# A nanobody against a YncE family protein

The starting design is a nanobody that rests its three CDR loops and part of its framework against a YncE family protein from Sulfolobaceae. All structures and effects on binding described here come from computation, not experiment.

Target: MPNTFIKEDEDPEYDIFVSTDNVVIYLDLRWKELEYNRVKINTDGNKIYITDSINNRIIKVISLPIRIDPLTLTYKHKNGIFILQGNKLN

Starting design: QVQLQESGGGLVQAGGSLRLSCAASGSISSFNFRTWYRQAPGKQREWVATMPFIGSPNYASSVEGRFTLSRDNAKNTVYLQMNSLKPEDTAVYYCNLNDGSDHYWGQGTQVTVSS

Modelled complex:
Amino acid sequence: MPNTFIKEDEDPEYDIFVSTDNVVIYLDLRWKELEYNRVKINTDGNKIYITDSINNRIIKVISLPIRIDPLTLTYKHKNGIFILQGNKLN
Amino acid sequence: QVQLQESGGGLVQAGGSLRLSCAASGSISSFNFRTWYRQAPGKQREWVATMPFIGSPNYASSVEGRFTLSRDNAKNTVYLQMNSLKPEDTAVYYCNLNDGSDHYWGQGTQVTVSS
């Protein structure tokens, strides 16, 4: 039986917090060997796409528990922790 | 540097169809998202539909089943096919291009649906 072992330490951890009006995500990229200014973060409102803009690779896709307005997505980072925020669609 | 041009708006009777175009030019990242918003007089801007760089488009419930997004990568153009148009679809339609934290907007194109 083949045992294809996917390394979980290469899958970034995250936590999602939903409030009345918005969604906040904490994304941990500290163990990735990359310059954080290469990270681009986009959304279609249902999913968050975290990409490396230099090698055109997807780092992570996060499925949201509720739809947000793509225009309202913002993010910042410090020491490899990214804080993402977006407003819920009503 | 990035420029967007919407086109294809006009006057159409209820039940008719229009196809809007959002053509992008300039230094555009491979990971760009194209989103249509619309705004009718006296109303707040409304999200209509989003085309991610990969995967399936997403639609607001008010237009799902009637509107369809498609893409022509050779022309850097996203199309919004609008079928079964209703008077409540009357608005200025705006295309937004999102490249990470950067947002670019077109000038808008007027869609008017008469009863």

Numbering is sequential along each chain, and residues are the binder's unless marked as the target's.

Phe31 and Phe33 in CDR1 and Phe53 in CDR2 cover the target's strands around Asn42, Tyr49 and Thr51. Asn58 in CDR2 hydrogen-bonds to target Asn46, and Asn98 in CDR3 to target Asn42. The framework meets the target around helical Pro70 and Leu71.

Each mutant is compared with the parent sequence, the best design so far. Its edits carry forward only if it ranks higher.

## CDR2 and the target's Asp44 loop

What happens with Asn58→Val in CDR2 and Ser101→Thr in CDR3?

Prediction: The mutant ranks far lower. Asn58 lies against target Asp44 and Asn46, while Ser101 only grazes target Tyr75. Valine cannot keep the side-chain hydrogen bond to target Asn46, but with no reliable pose, neither edit can be singled out.

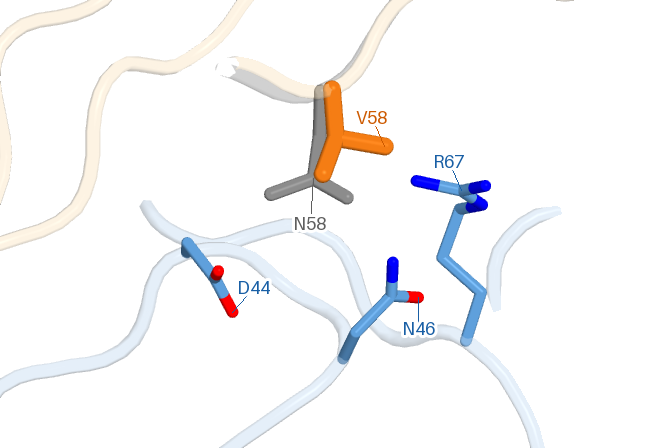
Asn58→Val overlaid on the parent pose, with the old side chain gray, the new one orange, and target Asp44, Asn46 and Arg67 blue. Dashes in these pictures mark polar contacts in a single prediction; the discussion ignores those that don't recur across predictions.

How do Phe53→Met and Asn58→His, both in CDR2, fare?

Prediction: Predicted binding is sharply reduced, and the mutant cannot be placed with confidence. Phe53 covers target Tyr49, Thr51 and Ile58, a patch that flexible methionine may fit less well. Histidine also puts a ring where Asn58 meets the target loop.

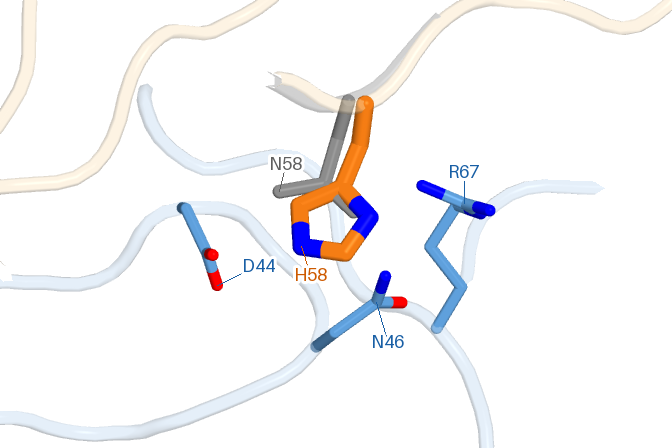
Asn58→His overlaid on the parent pose, beside target Asp44, Asn46 and Arg67.

What about Thr50→Leu with Asn58→Tyr in CDR2?

Prediction: This pair ranks far worse and gives no dependable pose. Both original residues touch target Asp44. Larger, less polar replacements could crowd that acidic loop residue or screen it from water.

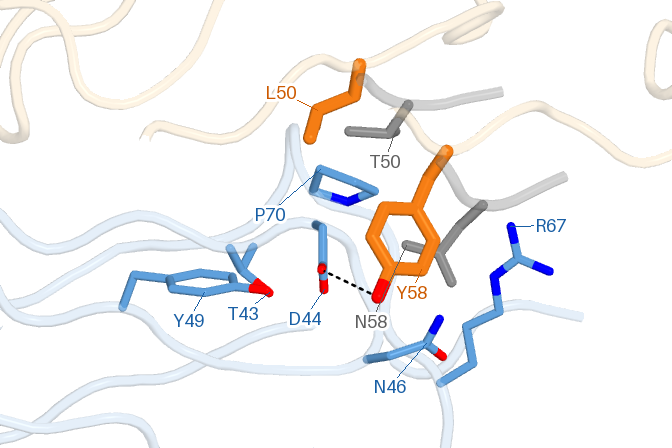
Thr50→Leu and Asn58→Tyr near target Asp44, Asn46 and Arg67.

## The CDRs across the target's strands and loops

What follows from Ser30→Arg in CDR1 and Gly100→Ala in CDR3?

Prediction: By the model, binding is much less likely. Ser30 brushes target Asn56, and Gly100 skims target Lys40, Ile41, Asn42 and Tyr75. Even a methyl group might crowd those strands or restrict CDR3's backbone, though the new pose is too uncertain to tell.

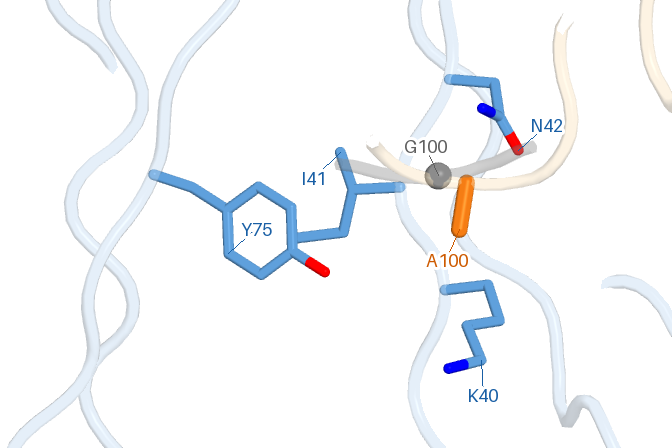
Gly100→Ala beside target Lys40, Ile41, Asn42 and Tyr75.

Where do Phe33→Tyr in CDR1 and Gly100→Glu in CDR3 leave the design?

Prediction: It ranks far lower, with no settled placement. Phe33 nestles against target Asn42, Thr43 and Tyr49, where an added hydroxyl may lack room. Glutamate brings bulk and charge where glycine has neither, so either edit could be responsible.

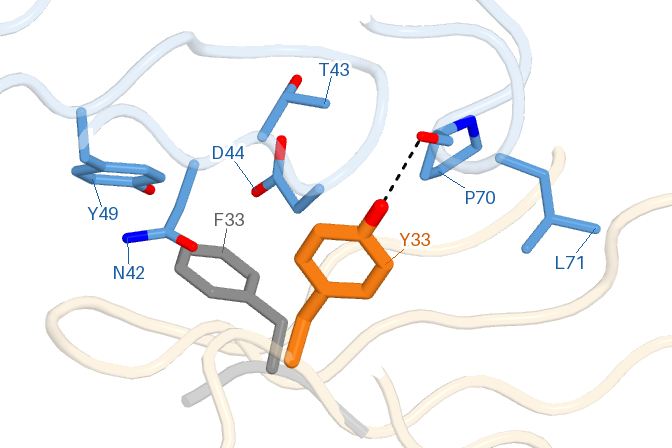
Phe33→Tyr among target Asn42, Thr43, Asp44 and Tyr49.

What is the effect of Pro52→Val and Asn58→Leu in CDR2?

Prediction: Predicted binding is greatly reduced, and no trustworthy pose emerges. Pro52 hardly reaches target Tyr49, but its ring may hold CDR2 in shape. Leucine lacks the amide that bonds to target Asn46, although that loss need not be the cause.

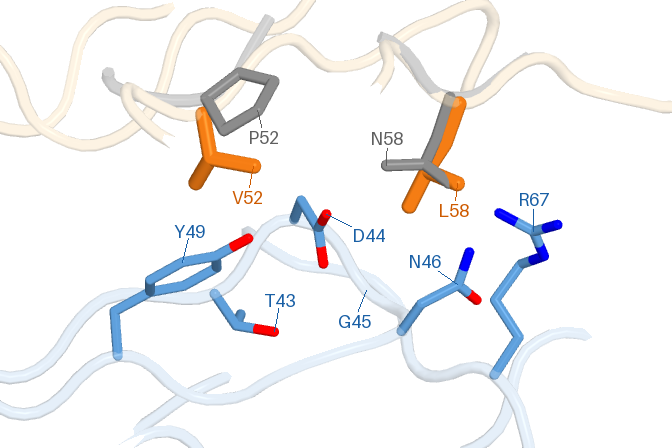
Pro52→Val and Asn58→Leu overlaid on the parent pose, near target Asp44, Asn46 and Tyr49.

How does the design respond to Phe31→Gln in CDR1 and Pro52→Phe in CDR2?

Prediction: It ranks much worse, leaving its placement unresolved. Phe31 rests on target Thr51, Ser53 and Asn56. Polar glutamine may cover that surface poorly, while phenylalanine at binder position 52 could distort CDR2.

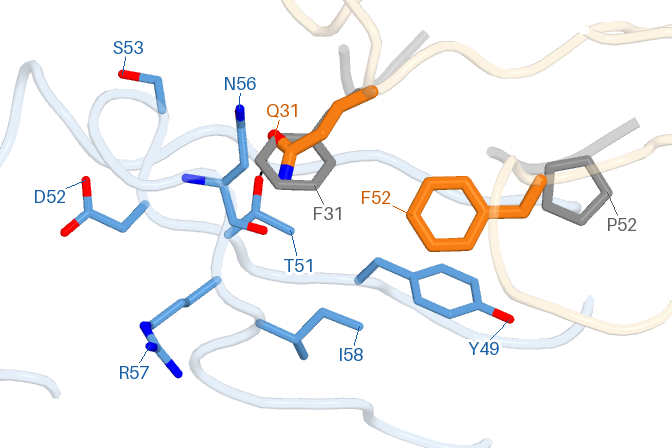
Phe31→Gln and Pro52→Phe near target Tyr49, Thr51, Ser53 and Asn56.

What comes of Phe31→Leu in CDR1 and Ile54→Val in CDR2?

Prediction: Predicted binding is improved, and this mutant becomes the parent sequence. Leu31 keeps the packing against target Thr51 and Asn56, gives up target Ser53, and gains a backbone hydrogen bond to target Asn42. The smaller hydrophobic side chain may let CDR1 settle closer. Val54, like isoleucine, only skirts target Tyr49 and Ile58, but it may contribute too.

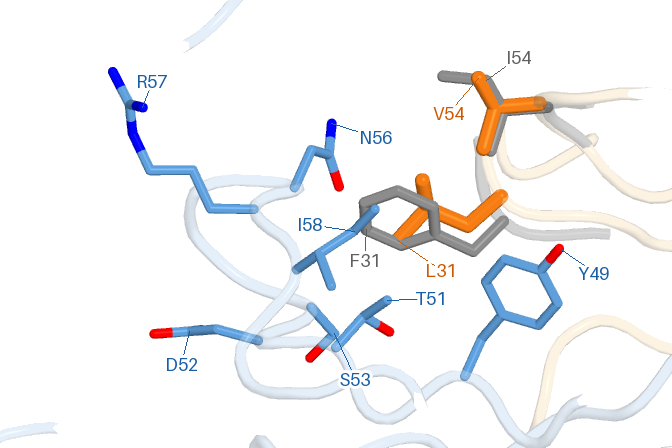
Phe31→Leu and Ile54→Val near target Tyr49, Thr51, Asn56 and Ile58.

What if CDR1 takes Leu31→Phe and Phe33→Asp?

Prediction: The mutant ranks far lower. Phe31 lacks Leu31's backbone bond. Asp33 hydrogen-bonds to target Asn42 and the backbone of target Thr43, but gives up the ring's packing against target Thr43, Asp44 and Tyr49. Although Pro52 and Val54 gain contacts, Phe53 leaves target Ile58 and Asn98 loses its bond to target Asn42. New polar bonds seem a poor substitute for aromatic coverage here.

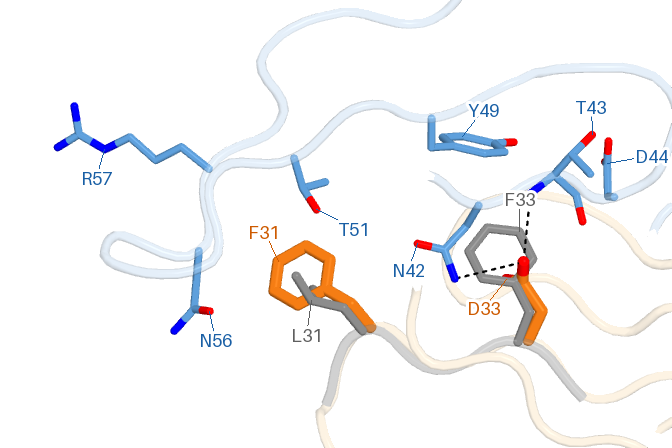
Leu31→Phe and Phe33→Asp near target Asn42, Thr43, Tyr49 and Thr51.

How do Thr50→Arg in CDR2 and Gly100→Leu in CDR3 compare with the parent sequence?

Prediction: The modelled mutant is much less likely to bind and has no reliable pose. In the parent sequence, Thr50 touches target Asp44 and Gly100's backbone bonds to target Tyr75. Arginine could pair with aspartate but may be too long here, and leucine may disturb the backbone bond.

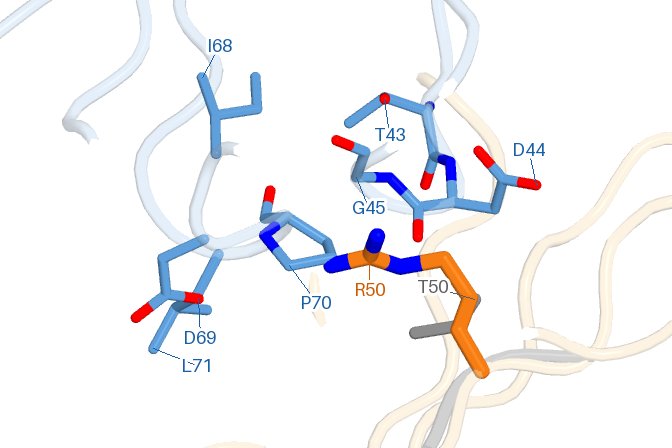
Thr50→Arg overlaid on the parent pose, near target Asp44, Asp69 and Pro70.

## The rim and the contacts it surrounds

What do Ser30→Tyr in CDR1 and Ser101→Glu in CDR3 do?

Prediction: Predicted binding is essentially unchanged, so the parent sequence stays. Tyr30 packs against target Asn56, which serine only brushes. Glu101 loses the hydrogen bond that Ser101 now makes to target Lys40, scarcely reaching it despite their opposite charges. Gain and loss may cancel.

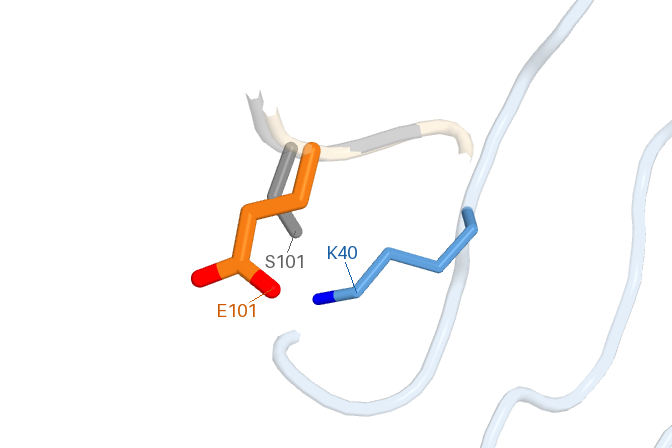
Ser101→Glu beside target Lys40.

What results from Asn58→Val in CDR2 and Asp102→Thr in CDR3?

Prediction: The mutant ranks higher and becomes the parent sequence. Asn58, which at this stage hydrogen-bonds to target Arg67, gives way to a valine nestled against target Asp44 and Asn46. Pro52 also gains packing against target Asp44. Neither residue at binder position 102 makes steady contact. Compact packing may suit this target loop, but the same valine fares badly with Ser101→Thr in the starting design, so context appears to matter.

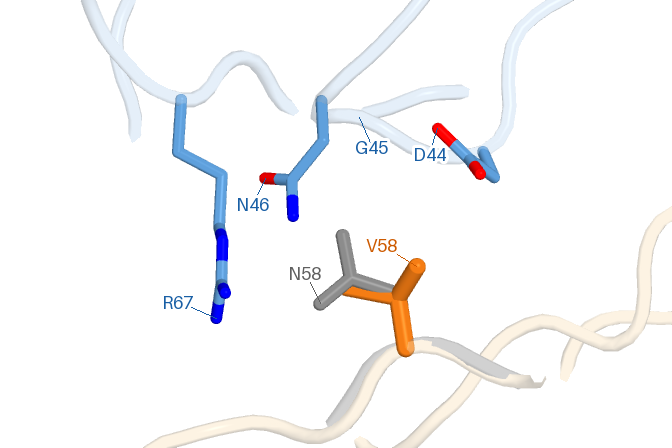
Asn58→Val beside target Asp44, Gly45, Asn46 and Arg67.

How do Phe33→Leu in CDR1 and Asn98→His in CDR3 turn out?

Prediction: They rank far worse, without a credible pose. Phe33 spans target Asn42, Thr43, Asp44 and Tyr49, while Asn98 holds target Asn42 through both backbone and side chain. Leucine lacks the flat ring, and histidine probably cannot copy the amide's bonding geometry.

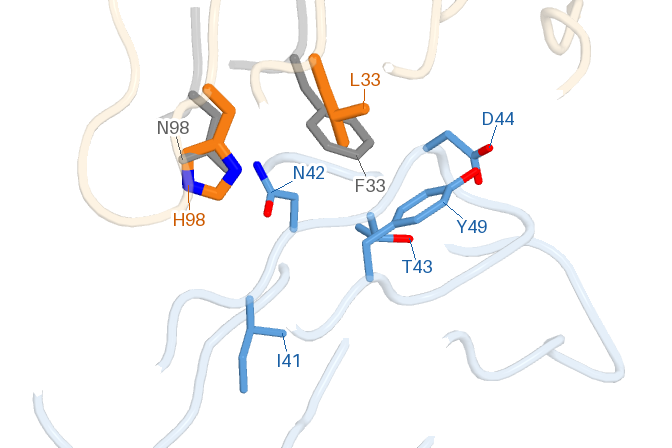
Phe33→Leu and Asn98→His near target Asn42, Thr43, Asp44 and Tyr49.

What happens when CDR3 takes Asn96→Tyr and Ser101→Tyr?

Prediction: Computed binding is strongly reduced. Asn96 only grazes target Leu71, and Ser101 now makes just glancing contact with target Lys40. The large rings might crowd the interface or reshape CDR3, but no firm pose shows how.

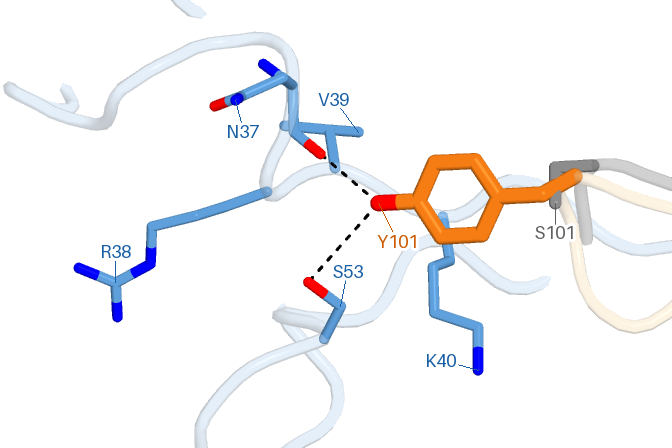
Ser101→Tyr near target Arg38, Val39 and Lys40.

What about Ser29→Glu and Ser30→Asp in CDR1?

Prediction: The mutant ranks much lower. Local contacts do not explain this: binder position 29 still has no steady partner, and position 30 still brushes target Asn56. Farther away, Pro52 loses its packing against target Asp44, and Asn98 its packing and backbone bond with target Asn42. The added negative charge may shift how the binder sits.

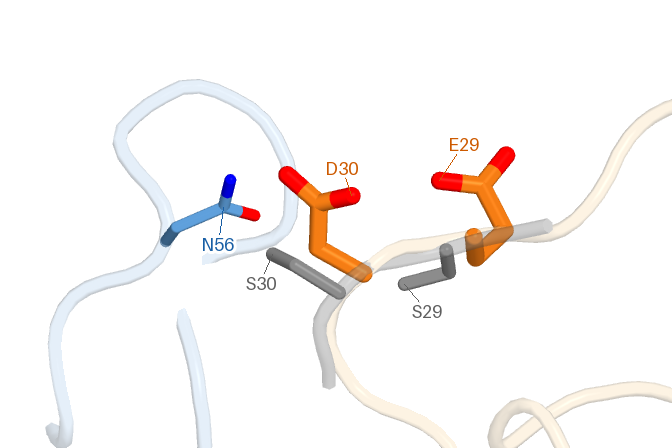
Ser29→Glu and Ser30→Asp with target Asn56.

How do Val54→Phe and Tyr59→Gln in CDR2 affect the design?

Prediction: Predicted binding is reduced. Phe54 lies against target Tyr49 and Ile58, which valine hardly reaches, and Gln59 keeps tyrosine's backbone bond to target Arg67. Gly100 gains a backbone-to-backbone bond with target Ile41, but Pro52 loses its packing against target Asp44. These mostly added contacts do not readily explain the decline.

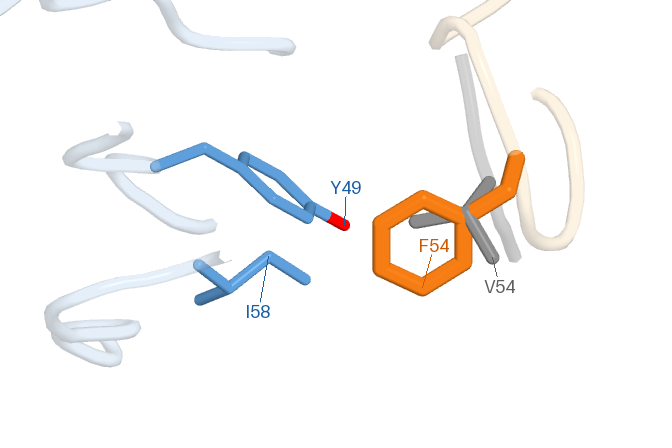
Val54→Phe beside target Tyr49 and Ile58.

## The whole interface

The best design carries Phe31→Leu, Ile54→Val, Asn58→Val and Asp102→Thr. It ranks far better than the start, and its interface is predicted with moderate confidence.

Best design: QVQLQESGGGLVQAGGSLRLSCAASGSISSLNFRTWYRQAPGKQREWVATMPFVGSPVYASSVEGRFTLSRDNAKNTVYLQMNSLKPEDTAVYYCNLNDGSTHYWGQGTQVTVSS

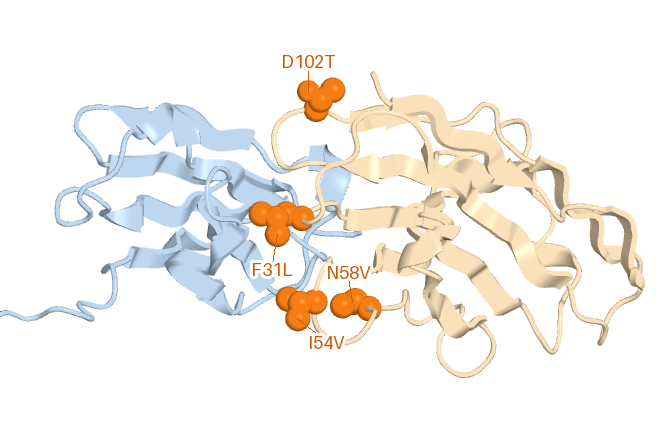
The final complex, with the target pale blue, the binder pale orange, and side chains that differ from the start as orange spheres.

On the target's strands, the predictions favor phenylalanines at binder positions 33 and 53, leucine at 31, Asn98 bonded to target Asn42, and Gly100 beside target Tyr75. At the target's Asp44 loop they favor compact side chains: the binder's Thr50, Pro52 and Val58. Tyr37, Arg45, Trp47, His103 and Trp105 supply the contacts around target Pro70 and Leu71, though no mutant tests them.

Because the edits come in pairs, each preference is an inference. The predictions favor keeping Phe33, avoiding added bulk at binder positions 50, 52 and 100, and avoiding an acidic pair at 29 and 30. They lean toward a snug fit over larger side chains or extra contacts for their own sake.